# Antibody mutations at a charged site on thiamine-phosphate synthase

This site on thiamine-phosphate synthase from Enterobacterales mixes acidic, basic and hydrophobic side chains across loops and helices. An antibody Fv must cover the nonpolar surface while accommodating opposite charges that lie close together. All structures and binding effects described here are computed, not measured.

Target sequence: MALLTFPATEQRLGLYPVVDSVEWIEHLLKAGVRTIQLRIKDLPEQAVESDIAHAIALGRHYQARLFINDYWQLAIKHCAYGVHLGQEDLDIARSSSDQQRAASSRTFHT

Starting Fv: VH: EVQLVESGGGLVQPGGSLRLSCAASGYTDSNYRDNWVRQAPGKGLEWVGMIRLKYNFIRYNQKFKDRFTISVDKSKNTLYLQMNSLRAEDTAVYYCARKLSGIITIFLTYWGQGTLVTVSS VL: DIQMTQSPSSLSASVGDRVTITCRASKTVEDDLAWYQQKPGKAPKLLIYSASNLQSGVPSRFSGSGSGTDFTLTISSLQPEDFATYYCQQDLTSPYTFGQGTKVEIK

Numbering is sequential along each chain. Antibody residues carry a VH or VL label, and unlabelled residues belong to the target. Each trial modifies the current lead, initially the starting Fv.

## Trial 1

VH Phe57Lys and VL Asp32Val/Asp91Glu replace, respectively, a ring against Leu43 and Pro44, a salt-bridge partner of Arg39 and Lys41, and a residue whose backbone hydrogen-bonds to Lys41. The variant underperforms in silico. No reliable complex emerges, so lost packing and lost charge pairing are only plausible explanations.

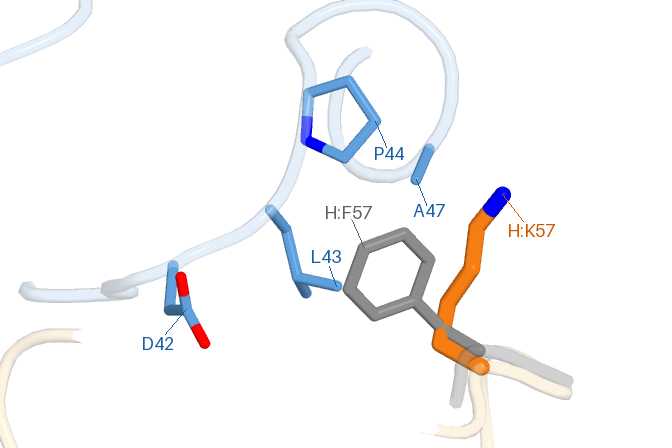
VH Phe57Lys near Leu43 and Pro44, with the old side chain gray, the new one orange and target residues blue. In every panel, a dashed line is a polar contact in that particular model; the description keeps to bonds found in a majority of the models.

## Trial 2

VH Arg33His/Tyr55Ala alters a CDR-H1 arginine paired with Asp20 and a CDR-H2 tyrosine that covers Leu43 and Ala47 and hydrogen-bonds to Asp51. The predicted effect is strongly negative. The binding geometry is uncertain, but giving up a charge and a large ring together may leave too little support.

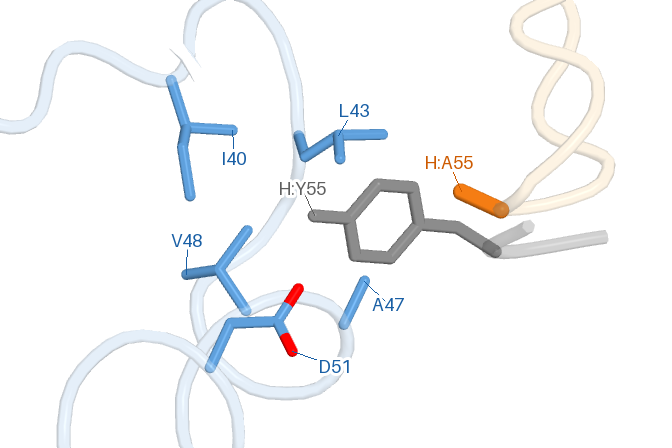
VH Tyr55Ala beside Leu43, Ala47 and Asp51.

## Trial 3

This trial combines VH Leu100Phe/Gly102Asn with VL Asp32Glu/Asp91Pro. VH Leu100 grazes Asp20, the VH Gly102 backbone hydrogen-bonds to it, and the VL aspartates engage the Arg39–Lys41 segment. The result is inferior by the score. The backbone bonds from VH 102 and VL 91 disappear, and VL Glu32 pairs only with Arg39. New salt bridges from VL Glu30 and VL Asp31 apparently fail to compensate.

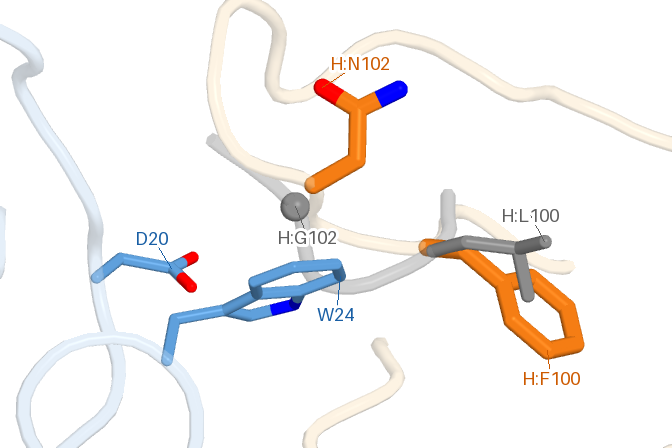
VH Leu100Phe/Gly102Asn near Asp20 and Trp24.

## Trial 4

VH Ile103Leu changes a CDR-H3 residue resting on Val19 and Trp24, while VL Leu92Pro changes one brushing Arg39 and Lys41. The predicted effect is neutral. VH Leu103 keeps only Trp24, and salt bridges to Asp20 and Lys41 lapse, perhaps offset by closer packing of VH Ile104 against Val18.

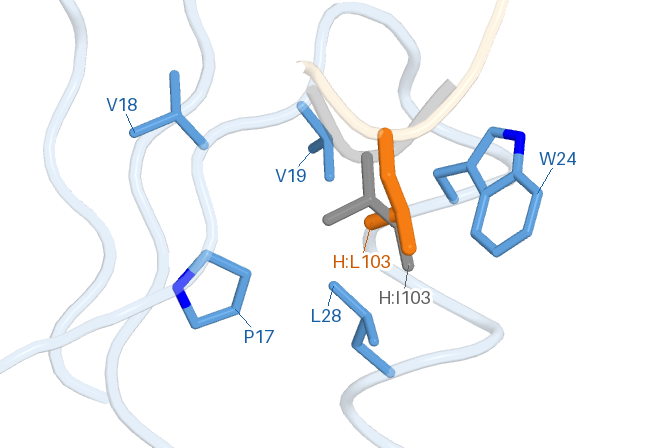
VH Ile103Leu beside Val19 and Trp24.

## Trial 5

VH Phe57Tyr adds a hydroxyl to the ring over Leu43 and Pro44, and VL Glu30Leu/Ser94Ile replaces polar residues in light contact with Arg39 and Asp42, respectively. The combination underperforms in silico. No dependable placement is found, though nonpolar side chains probably suit this charged edge poorly.

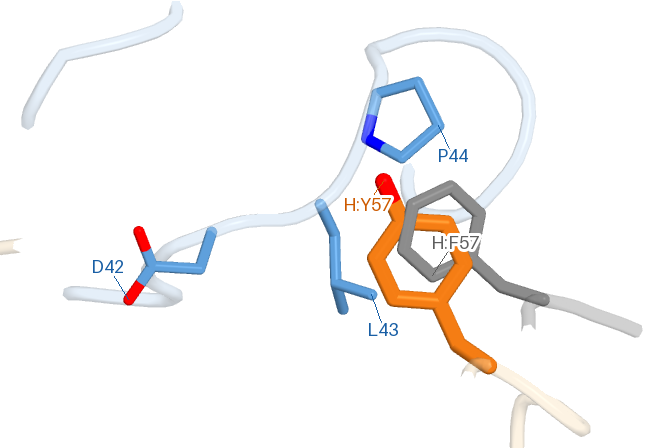
VH Phe57Tyr near Asp42, Leu43 and Pro44.

## Trial 6

VH Arg59Pro/Ser101Leu removes a salt-bridge partner of Asp42 and a serine hydrogen-bonded to Asp20 and Ser21. The score is essentially unchanged. The proline makes no stable contact, the leucine skims Asp20 and Trp24, and VH Phe57 shifts its packing toward Asp42. The contacts do not explain this tolerance.

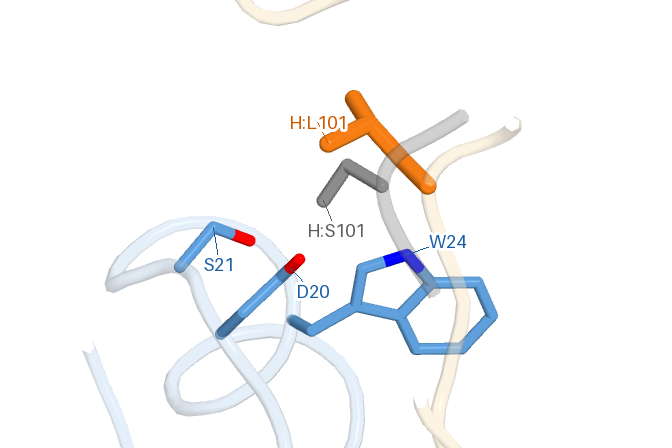
VH Ser101Leu near Asp20, Ser21 and Trp24.

## Trial 7

VH Tyr55His and VL Tyr96Phe replace tyrosines hydrogen-bonded to Asp51 and Asp42, respectively. The variant roughly matches the current lead in silico. VH His55 bonds to Ser50, VL Phe96 lies against Asp42, and VH Asn31 gains Ser21 and Glu23, so new contacts may balance those lost.

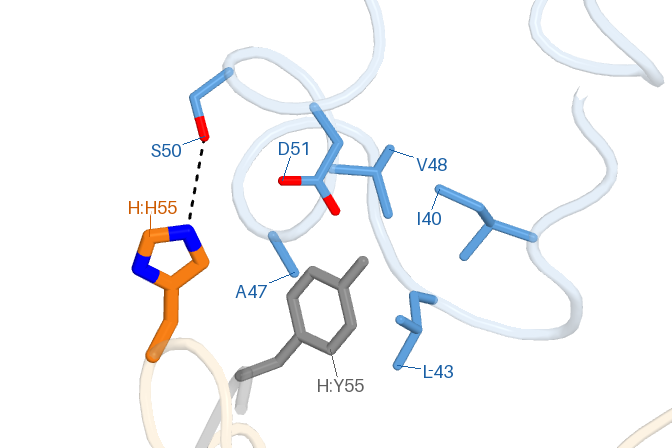
VH Tyr55His near Leu43, Ser50 and Asp51.

## Trial 8

VL Glu30Ile/Ser94Lys changes a glutamate loosely touching Arg39, Gly86 and Gln87 and a serine at the edge of Asp42. The predicted effect is negative, and the modelled complex is unreliable. As in trial 5, a hydrophobic residue replaces the acid near Arg39, a possible shared cause, although VL 94 also changes both times.

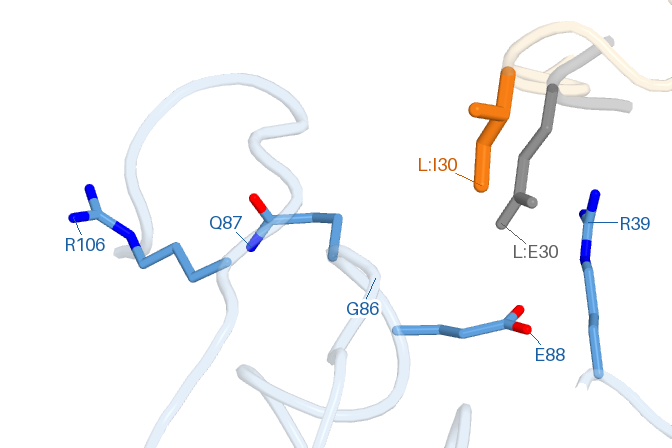
VL Glu30Ile near Arg39, Gly86 and Gln87.

## Trial 9

VH Ile104Val/Thr105Ala and VL Leu92Tyr alter marginal contacts with Val18, Arg39 and Lys41. The score hardly moves. VH Val104 gains packing and a backbone hydrogen bond with Val18, but VH Ala105 has no lasting contact and VL Tyr92 stays peripheral. These side chains appear to tolerate variation.

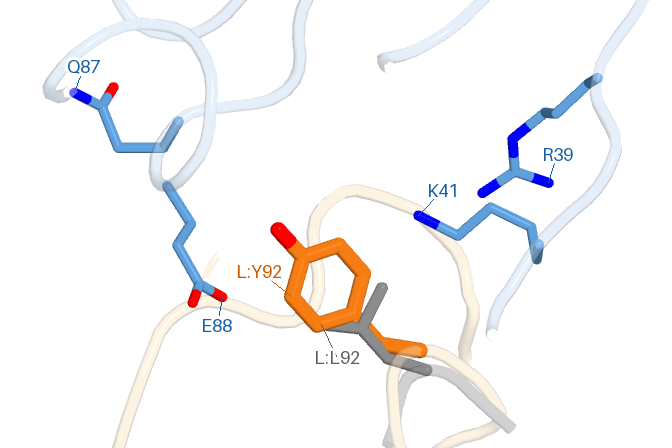
VL Leu92Tyr near Lys41, Gln87 and Glu88.

## Trial 10

VH Asn31Gln/Thr105Gln lengthens residues lightly touching the Asp20 region and Arg39, while VL Asp91Phe replaces a backbone partner of Lys41. The outcome is level by the score. Lys41 loses its links to VL 91 and VL Asp32, but VH Lys99 trades an unfavorable approach to Lys41 for a salt bridge with Asp20, which may compensate.

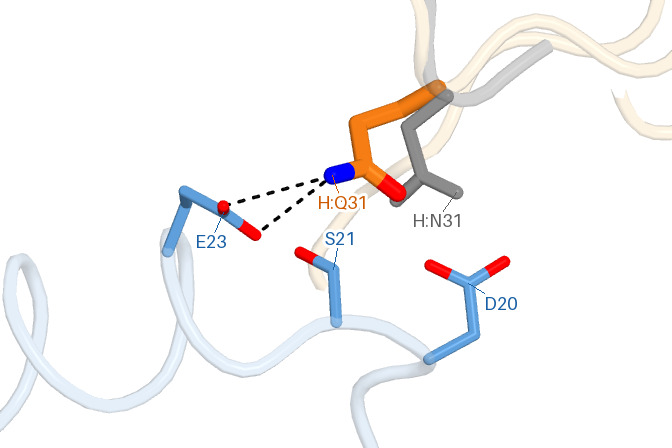
VH Asn31Gln near Asp20, Ser21 and Glu23.

## Trial 11

VH Ile104Gly/Ile106Asp replaces two CDR-H3 isoleucines, the first grazing Val18 and the second lacking consistent contact. The variant outperforms the starting Fv in silico and becomes the current lead. Neither new residue holds a stable contact, so the interface offers no direct explanation. A change in loop flexibility or overall charge is possible.

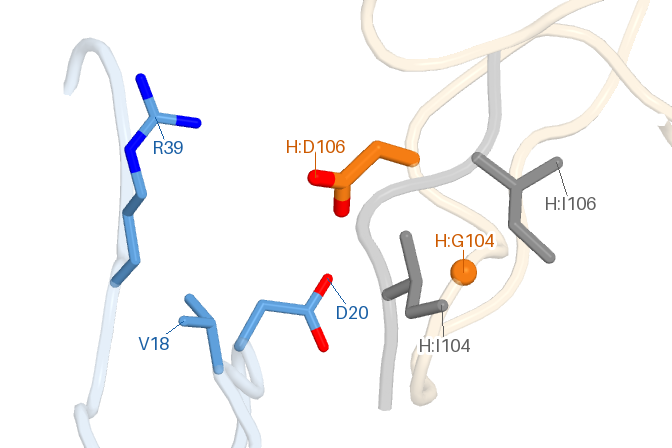
VH Ile104Gly/Ile106Asp near Val18, Asp20 and Arg39.

## Trial 12

VH Arg33Asn/Tyr55Trp/Phe57Val/Ile103Phe changes the partner of Asp20, the rings around Leu43, and an isoleucine now against Trp24 and Leu28. No clear effect is predicted. VH Trp55 extends to Ile40 and Val48, VH Val57 retains Leu43 and Pro44, and VH Phe103 covers Pro17, Val19 and Trp24. Broader packing may be cancelled by the lost Asp20 salt bridge.

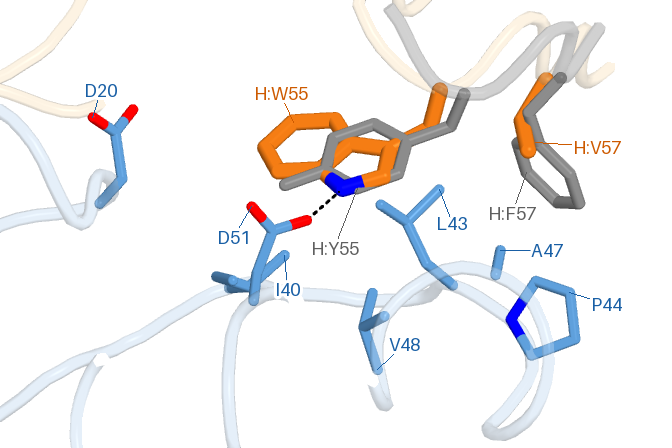
VH Tyr55Trp/Phe57Val near Ile40, Leu43, Pro44 and Asp51.

## Trial 13

VH Asp29Pro/Phe57Tyr/Ile103Val alters a noncontacting residue, the ring on Leu43 and Pro44, and the isoleucine on Trp24 and Leu28. The variant scores about the same as the current lead. VH Val103 reaches only Trp24, and VH Arg33 releases Asp20. VH Tyr57 preserves its packing, hinting that the VL mutations account for the decline in trial 5.

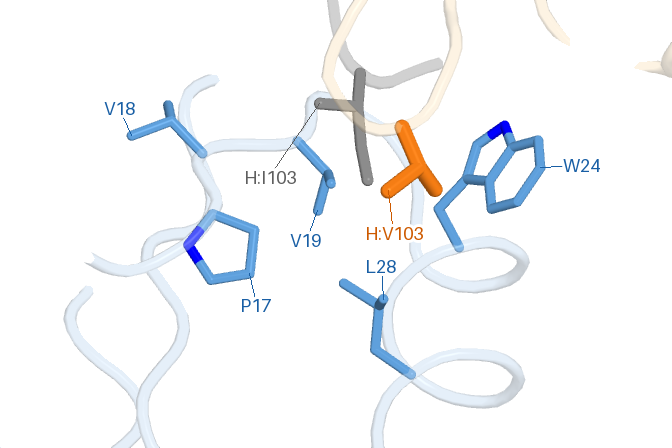
VH Ile103Val beside Trp24 and Leu28.

## Trial 14

VH Arg52His/Ile103Tyr accompanies VL Thr93Lys. The arginine contacts Leu43 and the Lys41 backbone, the isoleucine meets Trp24 and Leu28, and the threonine brushes Asp42. The design is superior by the score and becomes the current lead. VH Tyr103 spans Pro17, Val19, Trp24 and Leu28, VH His52 keeps Leu43, and VL Lys93 pairs with Glu88. Fuller coverage of the hydrophobic patch plausibly contributes, though no mutation is isolated.

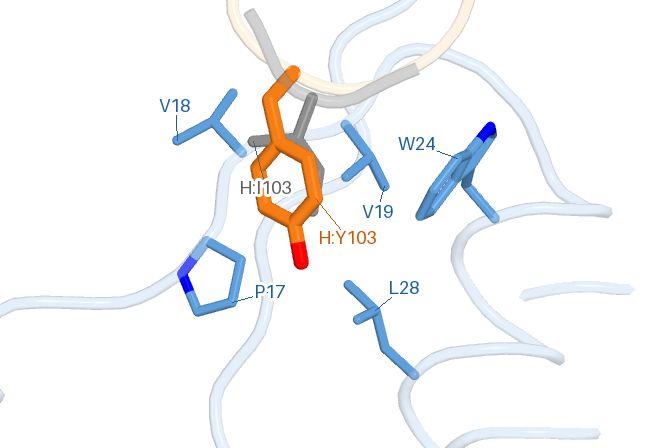
VH Ile103Tyr beside Pro17, Val19, Trp24 and Leu28.

## Trial 15

VH Tyr103Phe/Thr105Ser/Asp106Gly/Phe107Gly trims CDR-H3. The tyrosine covers the Trp24 patch, the threonine bonds to Asp20, and VH Phe107 lacks stable contact. VH Asp106 now pairs with Arg39 and Lys41 but also approaches the like-charged Asp20. The predicted effect is positive, and all four mutations carry forward.

VH Phe103 covers the same patch without a hydroxyl, VH Ser105 bonds to Lys41, and VH Ser101 bonds to Trp24. Reduced repulsion at Asp20 or a more pliable loop may outweigh the lost salt bridges, including that of VL Lys93.

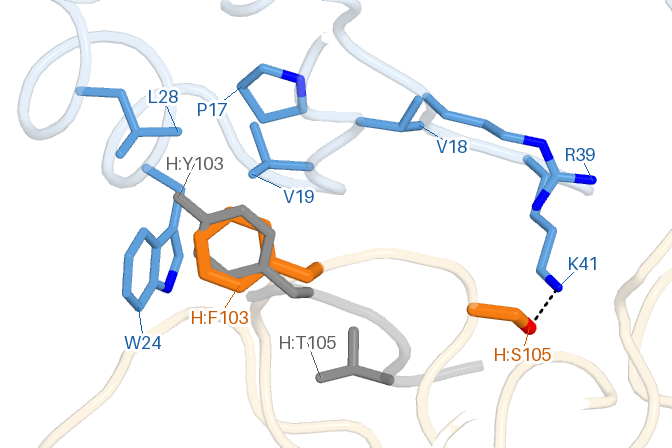
VH Tyr103Phe/Thr105Ser near Val19, Trp24 and Lys41.

## Trial 16

VL Leu92Asp/Lys93His/Ser94Asn alters loose contacts along the Arg39–Asp42 loop and a serine whose backbone bonds to Asp42. The variant is on par with the current lead in silico. VL Asp92 forms a salt bridge with Arg39, possibly offset by lost hydrogen bonds to Asp42 and Lys41.

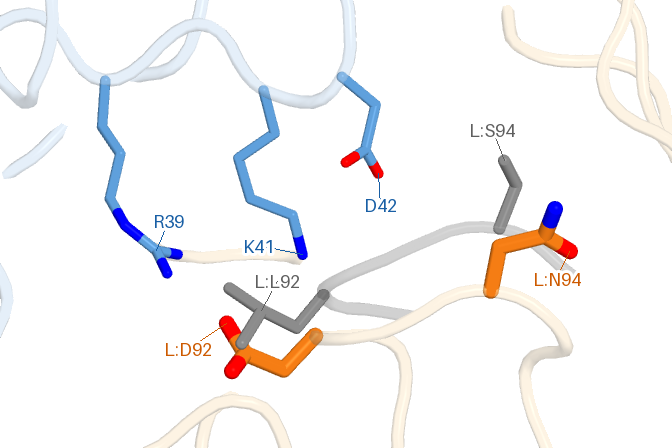
VL Leu92Asp/Ser94Asn near Arg39, Lys41 and Asp42.

## Trial 17

VH Arg59Asp/Gly102Asp replaces an arginine paired with Asp42 and a glycine whose backbone bonds to Asp20. The result is far inferior by the score. VH Asp59 faces a like charge at Asp42, VH Asp102 loses the backbone bonding, and VH Arg33 separates from Asp20. Because proline at VH 59 is tolerated in trial 6, repulsion or crowding at VH 102 explains the drop more plausibly than loss of the arginine alone.

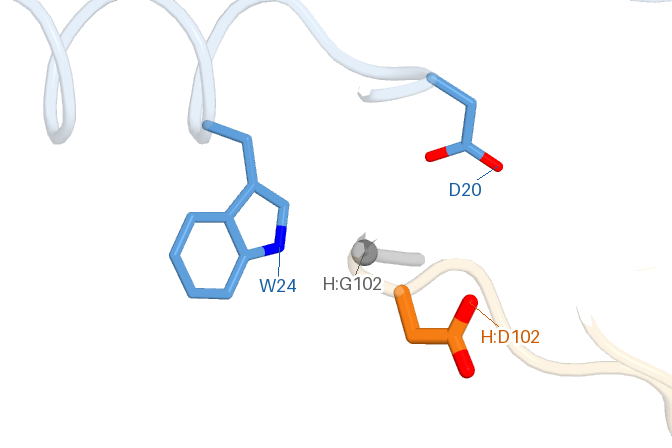
VH Gly102Asp near Asp20 and Trp24.

## The resulting design

The trial 15 design is the best overall and far outperforms the starting Fv in silico. It carries VH Arg52His/Ile103Phe/Ile104Gly/Thr105Ser/Ile106Gly/Phe107Gly and VL Thr93Lys, and its interface is predicted with confidence.

Final Fv: VH: EVQLVESGGGLVQPGGSLRLSCAASGYTDSNYRDNWVRQAPGKGLEWVGMIHLKYNFIRYNQKFKDRFTISVDKSKNTLYLQMNSLRAEDTAVYYCARKLSGFGSGGLTYWGQGTLVTVSS VL: DIQMTQSPSSLSASVGDRVTITCRASKTVEDDLAWYQQKPGKAPKLLIYSASNLQSGVPSRFSGSGSGTDFTLTISSLQPEDFATYYCQQDLKSPYTFGQGTKVEIK

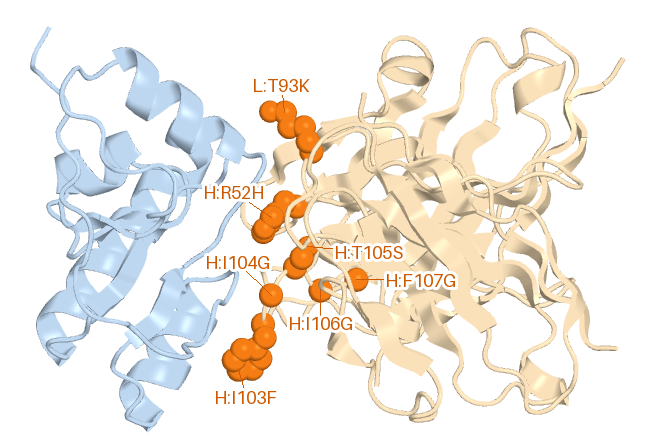
The whole complex, with the target pale blue, the Fv pale orange and side chains that differ from the start as orange spheres.

## What the predictions favor

The predictions favor an aromatic ring at VH 103 over Pro17, Val19, Trp24 and Leu28, surrounded by small residues. Glycines at VH 102 and VH 104 bond to the backbones of Asp20 and Val18. On the second nonpolar patch, around Leu43, VH 55 accepts several rings and VH 57 accepts an aromatic or valine.

Charge matching completes the modelled interface. VH Arg33 meets Asp20, VH Lys54 meets Glu23 and Asp51, and VH Arg59 meets Asp42, though each arginine is replaceable in some combinations. Acids at VL 30, VL 32 and VL 91 surround Arg39 and Lys41.

Since the mutations come in groups, individual liabilities remain inferences. The predictions argue against a larger residue at VH 102, an acid facing Asp42, hydrophobic replacements at VL 30 or VL 32, and removing the VH 55 ring together with VH Arg33.